Target, a DUF2508 family protein from Ligilactobacillus saerimneri: MTKAGEGTKKEPTAIGSNIKHLQEKYSTKIEDWELIAKAHKLAIDTFDEPRDEFEMKNNAVIVSRYKLALDKIVYYKRLLAEVTDE

Starting binder, an antibody Fv with heavy chain (H:) and light chain (L:): VH: QVQLPESGPRLVKPSETLSLTCSVSGESILYYPYLWTWIRQHPGKGLEWIGNIILGVYTEYSPSLKTRLTISIDTSKNQFYLRLNSATAADTAVYYCARGDFELEEEPSLLWLFGVWGQGTTVTVSS VL: DIVMTQSPLSLPVTPGEPASISCRSSQSLLDTDGNNRLDWYLQKPGQSPQLLIYLASNRASGVPDRFSGSGSGTYFTLKISRVEAEDVGVYYCMQNIQRSPTFGQGTKVEIK

The predicted pose of the binder on its target:
């Protein structure tokens, strides 16, 4: 998330220009998180029985990042819909 | 302990294809979605990013090289490759493979932290 | 492409004294989340590059605290508070705000 109190507070912007900026930001975030999710899903689909504790921890990191990516995709799609329907 | 040795011909004739192999050891290319990356260093000059690939998902190429460049992966050999067609003297460089990661923070954006590098291999393009 | 310009290109240093390297970008490196997408790498003589600083100010694992990064937008600085002999090499800044990162031309740090 962006730092509070910088650049985004009380900026004088044209309403249409601000909406377009937000749409581009959210669309870019969705694309990035979808790539991240796809990469982690592919790795998850190739999991085999972990051979040691390192592989077990690595698999857990991948699953955690996949779940985060799914949550972020939902979050940014909601934000994009809100600014688009306004 | 991850290692990324580069290999391939050290001398390439102009107009021929420059082909390099990065052999990933110490981990499987399949088990983690790293950015598998080629970077080169020109004689007496700086570093230039060439391109990267995430297995089965994403490939990005330097705009200046894109028309001549192919990066690919062979998971059965745990290797990834660089092909650069129509070589010229400007392609003379030390070529590195590198592993990029986006483990930085809760808001990653396909960041490229190149934390693991090969030892580099010199390729000369000359008659 | 974003052009990254380093200064100085050559920096002779005396051990124990501070050193400073600057990096300027042709475009802002501040992303939409407020992060400055600027990294520093060090290539010691005869070695491959190694990550030193990421997101302008964060030290990579194992990097001594005498290294610090600062800056925002288009101007960034790497500082070494007390140079040691092992700090010699070529320092590169790199932008990663675009999916096609670019490096500065390098600053060669050497003992005078």
């Amino acid at each position: 998330m962006t730092k509070a109190g910088e650049g985004t507070k009380k900026e004088p912007t044209a309403i249409g220009s601000n909406i377009k900026h937000l749409q581009e930001k959210y669309s870019t975030k969705i694309e990035d998180w979808e790539l991240i999710a796809k990469a982690h899903k592919l790795a998850i689909d190739t999991f085999d029985e972990p051979r040691d504790e390192f592989e077990m921890k690595n698999n857990a990191v991948i699953v955690s990042r996949y779940k985060l990516a799914l949550d972020k995709i939902v979050y940014y799609k909601r934000l994009l819909a809100e600014v688009t329907d306004e | 302990q991850v290692q990324l040795p580069e290999s391939g011909p050290r001398l390439v004739k102009p107009s021929e294809t420059l082909s390099l192999t990065c052999s990933v050891s110490g981990e499987s290319i399949l088990y983690y979605p790293y950015l598998w990356t080629w970077i080169r260093q020109h004689p007496g000059k700086g570093l230039e990013w060439i391109g990267n690939i995430i297995l089965g998902v994403y490939t990005e190429y330097s705009p200046s090289l894109k028309t001549r460049l192919t990066i690919s992966i062979d998971t059965s050999k745990n290797q990834f490759y660089l092909r650069l067609n129509s070589a010229t003297a400007a392609d003379t460089a030390v070529y590195y493979c590198a592993r990029g990661d986006f483990e930085l923070e809760e808001e990653p954006s396909l960041l490229w932290l190149f934390g693991v590098w090969g030892q580099g291999t010199t390729v000369t393009v000359s008659s | 492409d974003i052009v990254m310009t380093q200064s100085p290109l050559s920096l002779p240093v005396t051990p124990g004294e501070p050193a400073s390297i600057s990096c300027r970008s042709s475009q802002s490196l501040l992303d939409t989340d407020g992060n400055n997408r600027l990294d520093w790498y060090l290539q010691k003589p005869g070695q491959s590059p190694q990550l030193l600083i990421y997101l302008a100010s964060n030290r990579a694992s194992g990097v001594p605290d005498r290294f610090s990064g600062s800056g925002s937008g288009t101007y960034f600085t790497l500082k070494i508070s007390r140079v040691e002999a092992e700090d010699v090499g070529v320092y590169y800044c790199m932008q990663n705000i675009q999916r096609s990162p670019t490096f500065g031309q390098g600053t060669k740090v050497e003992i005078k």

Residues are numbered straight along each chain as shown, not by an antibody scheme. The structures and the effects below all come from a prediction model; nothing was measured, and real binding may look different.

The starting design sat on a helical face of the target that mixes greasy and charged residues. On the heavy chain, H:Y32 packed on I62 and hydrogen-bonded to R65, H:P33 and H:V57 covered A39, and H:Y58 reached L35. The long third loop laid H:F102 on I36 and H40, H:P108 on W33 and H:L110 on D32, L35 and I36, while H:E107 paired with K29 and K72. The light chain worked the charged edge: L:T32 lay on K25, L:D33 paired with K29, and L:R99 paired with D32. Each mutant below was built on the best design so far, which I call the reference.

## H:D101→N and H:L104→D

Both swaps sat in the third heavy loop, and neither old side chain had a steady contact with the target. Our model suggests that H:D101→N plus H:L104→D greatly enhances recognition of the target, so both were carried forward into a new reference. The new N and D didn't touch the target either. Instead the whole binder shifted: H:S28 now packed on F54, H:L30 made a backbone hydrogen bond to N58, and H:Y32 gained V61 but gave up its hydrogen bond to R65. The gain probably came through the new pose, and the contacts don't say which swap drove it.

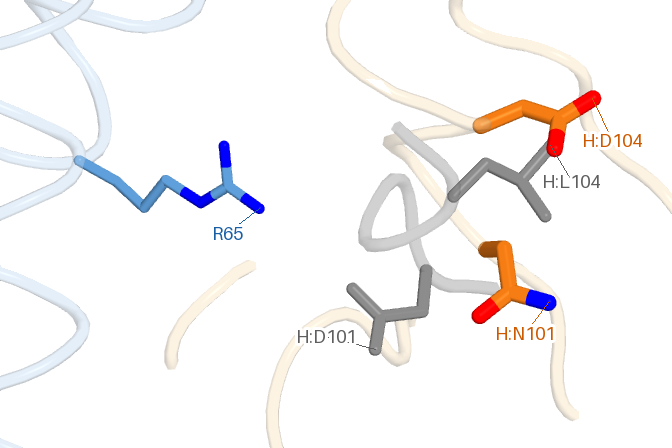
Close-up of H:L104→D and H:D101→N, with the old side chains in gray, the new ones in orange and target residue R65 in blue. Dashes in these pictures mark polar contacts in a single prediction; the description keeps to bonds found in a majority of the models.

## H:S28→L, H:V57→P, H:Y58→F and H:E103→R

In the reference, H:S28 packed on F54, H:V57 on L42, A43 and T46, and H:Y58 on L35, K38 and A39, while H:E103 formed a salt bridge with R65. Tried all four swaps together; binding to the target drops sharply, per model, and the reference stayed put. L28 still covered F54, P57 lost T46, and F58 kept its neighbors and added L42. R103 had no steady contact, and nearby H:Y32 lost its hydrogen bond to H40. A likely contributor is charge, since arginine at 103 put a positive group where a negative one had faced R65, but four swaps at once can't be separated.

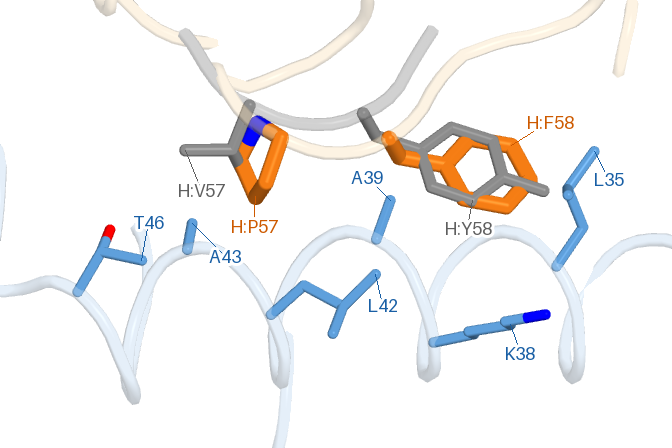
Close-up of H:Y58→F and H:V57→P, with target residues L35, K38, A39, L42, A43 and T46.

## H:L30→W and H:L55→F

H:L30 packed on E55 and made a backbone hydrogen bond to N58. H:L55, in the second heavy loop, nestled among A39, H40, A43 and I62. The interface of this double mutant is likely far worse than that of the reference, which was kept. W30 held its backbone bond but lost E55, and F55 lost I62. New contacts appeared elsewhere, including a salt bridge from H:E107 to K72, without rescuing the prediction. The likely reason is size: one or both of the bulky rings may not have fitted where leucine did.

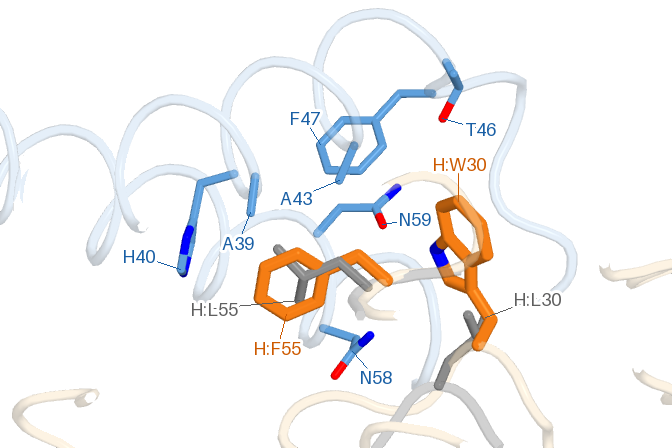
Close-up of H:L55→F and H:L30→W, with target residues including A39, H40, A43 and N58.

## H:Y32→M, H:L55→K, H:V57→I and H:L110→F

H:Y32 was the busiest residue here: it hydrogen-bonded to H40, packed on H40, V61, I62 and R65, and made a backbone hydrogen bond to N58. H:L55 and H:V57 covered the patch from A39 to T46, and H:L110 sat on L35. After these four swaps, the binder is expected to hold on to the target far more loosely than the reference does, so none was kept. The model couldn't settle on a reliable docking, which leaves no new contacts to read. One plausible problem is K55, a charged side chain placed among A39, A43 and I62.

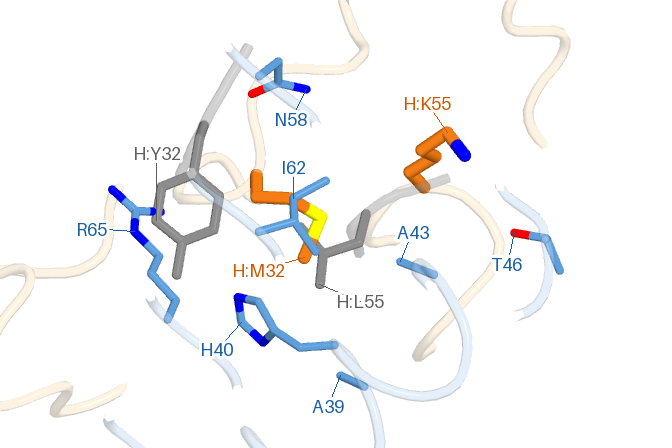
Close-up of H:Y32→M and H:L55→K, with target residues including H40, A43, I62 and R65.

## H:E60→M and L:T32→S

H:E60 only grazed L35 from the edge of the second heavy loop, and L:T32 packed on K25. Our model suggests that this pair does not noticeably affect recognition of the target, and the reference was left unchanged. M60 still grazed L35 and S32 still lay on K25, although neighboring L:D33 lost its salt bridge with K25. The flat result fits two swaps that left their own contacts much as they were.

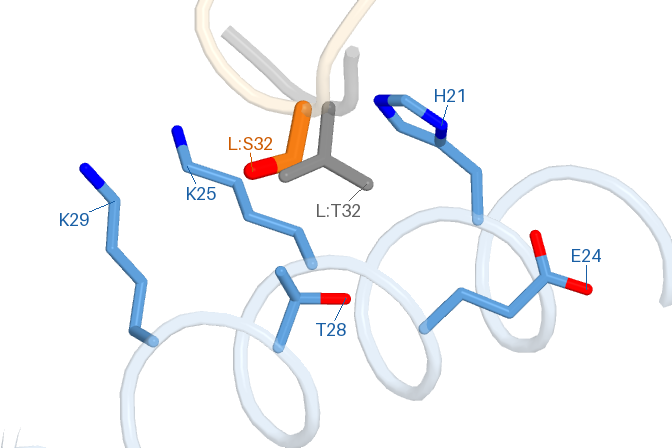
Close-up of L:T32→S, with target residues H21, E24, K25, T28 and K29.

## H:V57→F, H:Y58→I, H:E106→M and H:P108→K

H:V57 packed on L42, A43 and T46, H:Y58 on L35, K38 and A39, and H:P108 on W33 and I36. H:E106 had no steady contact. Tried the four together; binding to the target falls a long way, per model, and the reference stood. Again no dependable docking came out, so the new side chains can't be placed. Lysine at 108 may have hurt by bringing a charge to the greasy surface of W33 and I36, though the other swaps could matter as much.

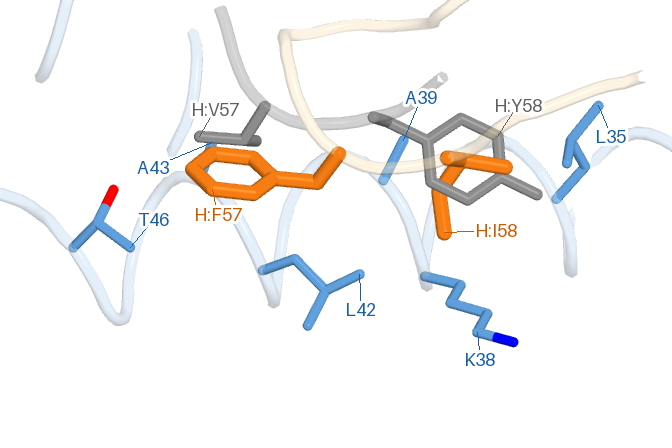
Close-up of H:Y58→I and H:V57→F, with target residues L35, K38, A39, L42, A43 and T46.

## H:L30→F, H:Y32→F, H:L55→K and L:R99→Y

H:L30 lay on E55, H:Y32 held H40 and its surroundings, and H:L55 filled the spot between A39, H40, A43 and I62. L:R99, in the third light loop, paired with D32 and packed on L35. The interface of this mutant is likely far worse than the reference's, and nothing was carried forward. The model found no trustworthy pose. L:R99→Y gave up the positive charge that had answered D32, which may be part of the story, but the set doesn't isolate it.

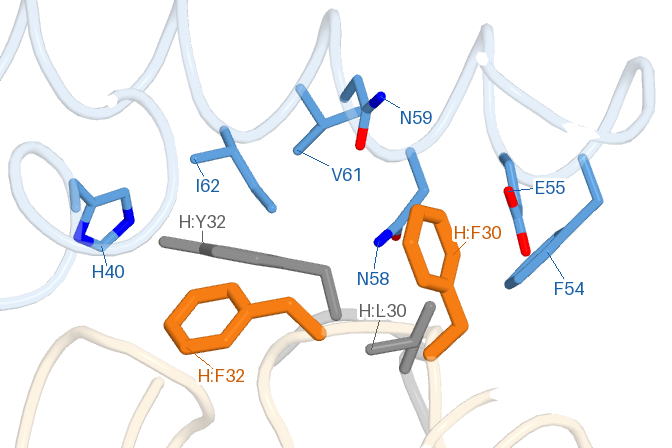
Close-up of H:Y32→F and H:L30→F, with the mutant laid onto the earlier design's pose and target residues including H40, E55, N58 and I62.

## H:E60→D and H:P108→A

H:E60 barely reached L35, while H:P108 packed on W33 and I36. After the two swaps, the binder is predicted to hold on to the target more loosely than the reference does, so the reference stayed. D60 no longer reached the target. A108 kept W33 but lost I36, and L:D33 dropped its salt bridge with K25. The smaller alanine probably covered less of the greasy surface. The lost salt bridge looks a weaker explanation, because the same loss came with a flat result in the H:E60→M mutant.

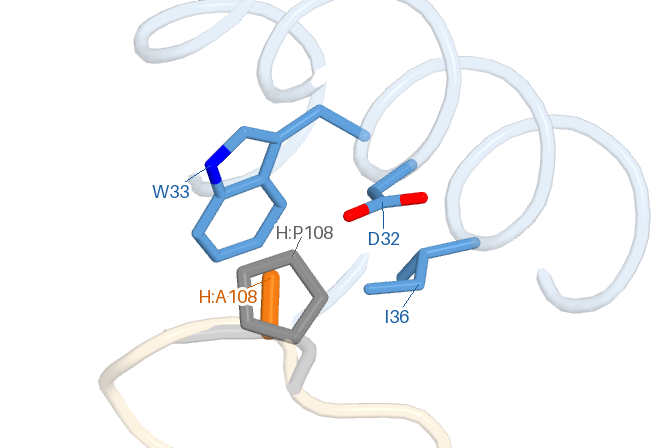
Close-up of H:P108→A, with target residues D32, W33 and I36.

## H:L35→F and L:T32→S

H:L35 had no steady contact with the target, and L:T32 packed on K25. Our model suggests that this pair hinders recognition of the target, and neither swap was kept. F35 made no contact, S32 stayed on K25, and L:D33 again lost K25. Since L:T32→S had already been part of a neutral pair, suspicion falls on H:L35→F. A larger ring there might have disturbed the binder's own packing, but the contacts don't show it.

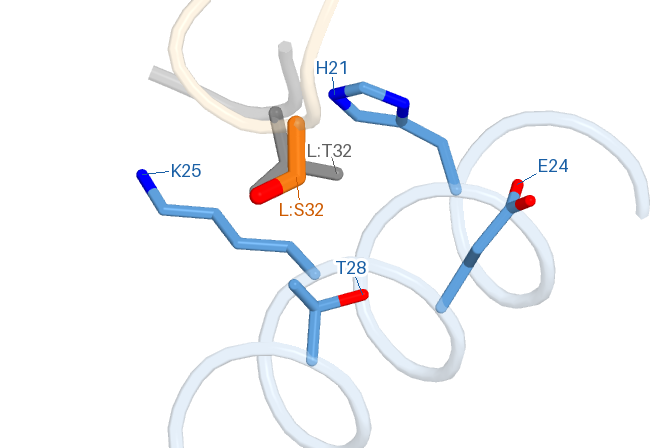
Close-up of L:T32→S, with target residues H21, E24, K25 and T28.

## H:Y32→F and H:L110→V

H:Y32 carried its hydrogen bond to H40, its packing on H40, V61, I62 and R65, and its backbone bond to N58. H:L110 packed on L35. Tried both; binding to the target drops heavily, per model, and the reference remained. V110 still sat on L35, but F32 kept only H40 and R65, losing both hydrogen bonds and the packing on V61 and I62. Phenylalanine has tyrosine's ring without its hydroxyl, so it can't replace the side-chain bond to H40, a likely part of the loss.

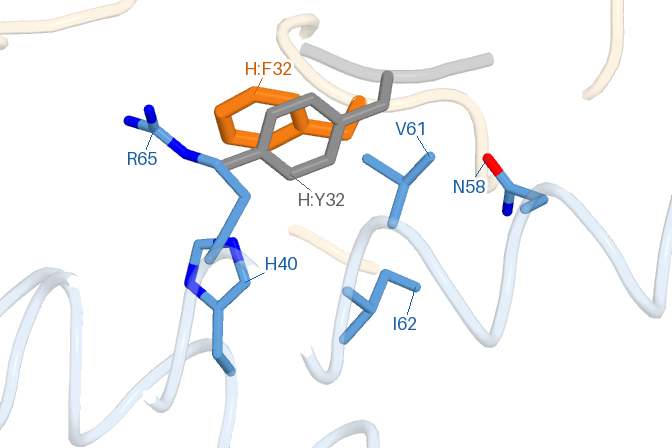
Close-up of H:Y32→F, with target residues H40, N58, V61, I62 and R65.

## H:Y32→F, H:E103→Y, L:D33→I and L:R99→L

Besides H:Y32 on H40, this set hit three charged residues: H:E103 paired with R65, L:D33 with K25 and K29, and L:R99 with D32. The mutant's interface is likely far worse than that of the reference, which was retained. No reliable pose emerged. Three swaps removed charges that had faced opposite charges on the target, and that probably cost a good deal, though the share of each is unknown.

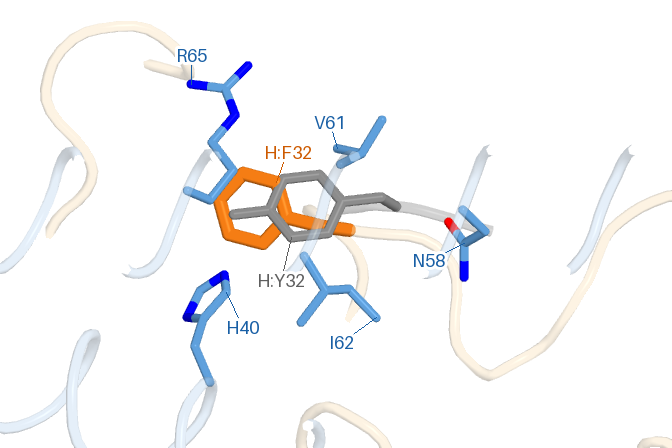
Close-up of H:Y32→F, with target residues H40, N58, V61, I62 and R65.

## H:L30→F, H:Y32→L, H:L55→A and H:F102→V

H:L30 touched E55, H:Y32 and H:L55 gripped the surface around H40 and I62, and H:F102 packed on H40. After these swaps, the binder is expected to hold on to the target much more loosely than the reference does, so all four were dropped. The docking was too uncertain to read. Leucine at 32 offers neither tyrosine's ring nor its hydroxyl, which may have contributed.

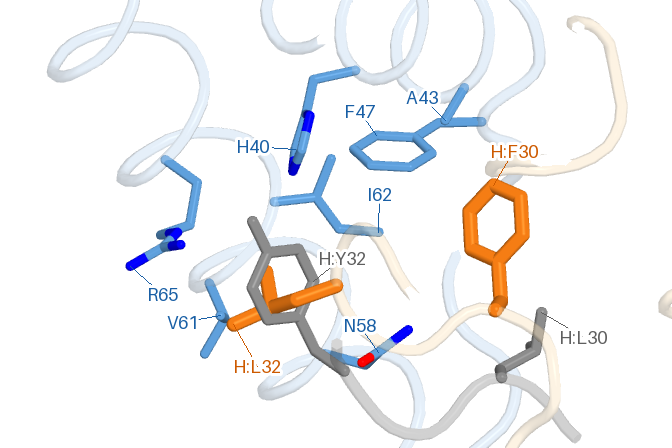
Close-up of H:Y32→L and H:L30→F, with target residues including H40, N58, I62 and R65.

## H:I54→L, H:S109→R, L:N35→D and L:N96→S

None of the four old residues had a steady contact with the target. Our model suggests that the set enhances recognition of the target, and all four were carried forward as the new reference. None of the new side chains touched the target either. Elsewhere, H:E106 gained a backbone hydrogen bond to R65, and H:E107 packed on W33 and paired with K72, while H:F102 lost its packing on H40 and L:D33 its salt bridge with K25. The benefit seems indirect, and nothing shows which swap supplied it.

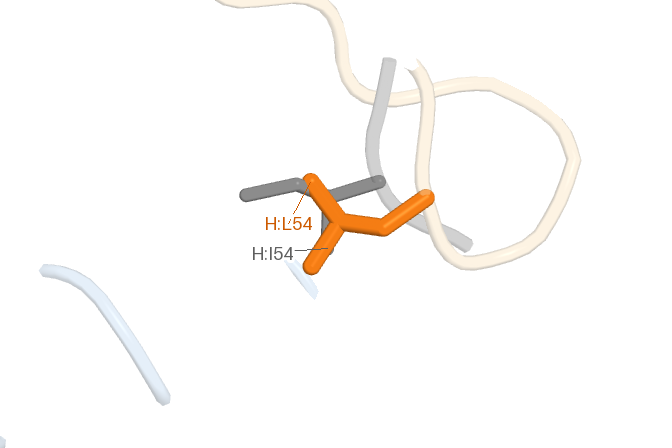
Close-up of H:I54→L, with no target residue near enough to be drawn.

## H:L55→A, H:F102→I, H:W112→E and L:T32→S

H:L55 still packed on A39, H40, A43 and I62. H:F102 only skimmed H40, H:W112 touched nothing, and L:T32 packed on K25, T28 and K29 with a hydrogen bond to K29. Tried all four; binding to the target drops steeply, per model, and the reference held. The pose moved, A55 merely brushed L42, I102 and E112 made no steady contact, and S32 kept only K25. H:Y32 also lost its bond to H40. Alanine is probably too small to fill leucine's place at 55, but the other swaps cloud the picture.

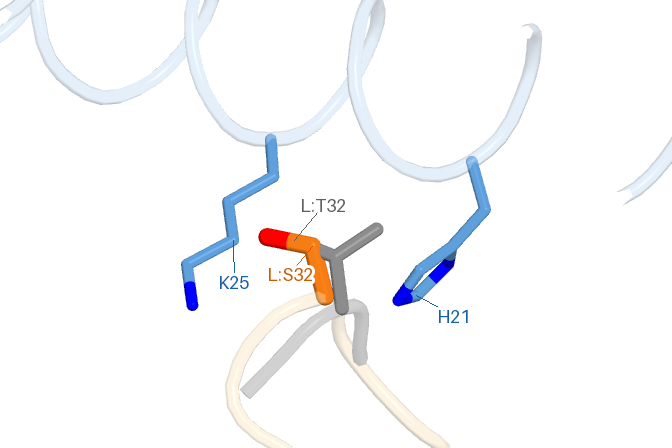
Close-up of L:T32→S, with the old binder laid onto the new pose and target residues H21 and K25.

## H:E103→I and L:R99→V

H:E103 packed on R65 and formed a salt bridge with it, and L:R99 packed on L35. The interface of this pair is likely worse than that of the reference, so neither swap stayed. I103 made no steady contact and V99 only skimmed L35. H:E107 picked up K29, but H:E106 lost its backbone bond to R65. Isoleucine has no charge to offer R65, a probable part of the loss.

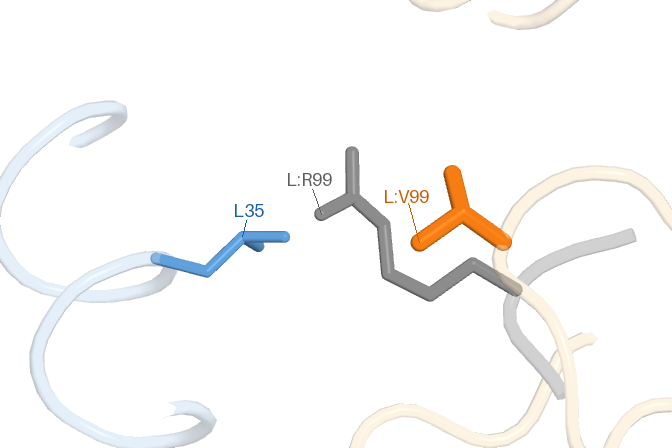
Close-up of L:R99→V, with target residue L35.

## H:F102→I and H:E103→V

H:F102 skimmed H40, and H:E103 held R65 by packing and a salt bridge. After both swaps, the binder is predicted to hold on to the target far more loosely than the reference does, and the reference was kept. Neither I102 nor V103 had a steady contact, H:L110 lost D32, and L:T32 lost its hydrogen bond to K29. As with isoleucine, valine can't pair with R65, though H:F102→I may have added to the damage.

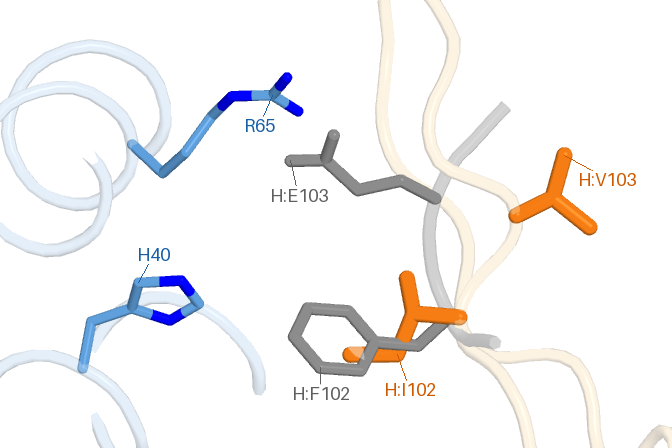
Close-up of H:E103→V and H:F102→I, with target residues H40 and R65.

## Where it ended up

The best design overall was the reference carrying H:D101→N, H:L104→D, H:I54→L, H:S109→R, L:N35→D and L:N96→S. It is predicted to bind far better than the start, with moderate confidence in its interface.

Final sequence: VH: QVQLPESGPRLVKPSETLSLTCSVSGESILYYPYLWTWIRQHPGKGLEWIGNILLGVYTEYSPSLKTRLTISIDTSKNQFYLRLNSATAADTAVYYCARGNFEDEEEPRLLWLFGVWGQGTTVTVSS VL: DIVMTQSPLSLPVTPGEPASISCRSSQSLLDTDGDNRLDWYLQKPGQSPQLLIYLASNRASGVPDRFSGSGSGTYFTLKISRVEAEDVGVYYCMQSIQRSPTFGQGTKVEIK

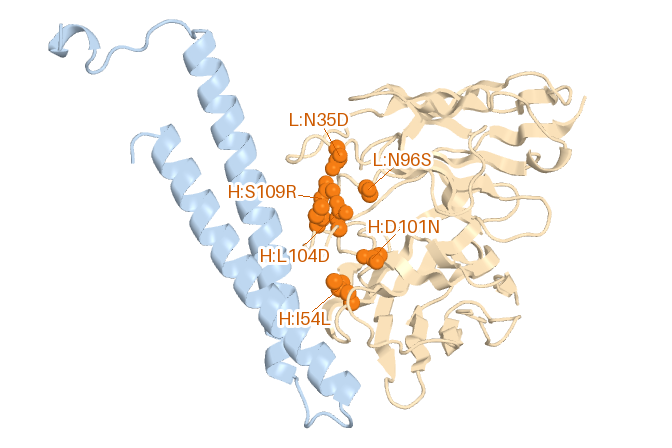
The whole final complex, with the target in pale blue, the binder in pale orange and the side chains that differ from the start as orange spheres.

## What this target wants from a binder

The predictions favor a tyrosine at H:32, where ring and hydroxyl together serve H40, V61, I62 and R65. Phenylalanine, leucine and methionine there all appeared in mutants that fell far behind, always with other swaps. Next door, H:55 seems to want a mid-sized greasy side chain against A39, H40, A43 and I62; sets with phenylalanine, lysine or alanine all did badly.

R65 calls for a negative partner, and H:E103 supplied it. Every set that replaced it lost ground, whether with arginine, tyrosine, isoleucine or valine. Greasy contacts from H:V57 and H:Y58 along L35 to T46, and from H:P108 on W33 and I36, also look worth keeping, with less certainty about each alone. On the light chain, L:D33 facing K29 and L:R99 near D32 and L35 suit their surroundings, while L:T32→S looked tolerable in one neutral pair.

What to avoid, then, is a charge in the greasy patch, a positive group facing R65, or side chains much larger or smaller than those that already fit. Both improvements came from residues that never touched the target, so positions behind the interface deserve attention too, even though the contacts don't explain why they helped.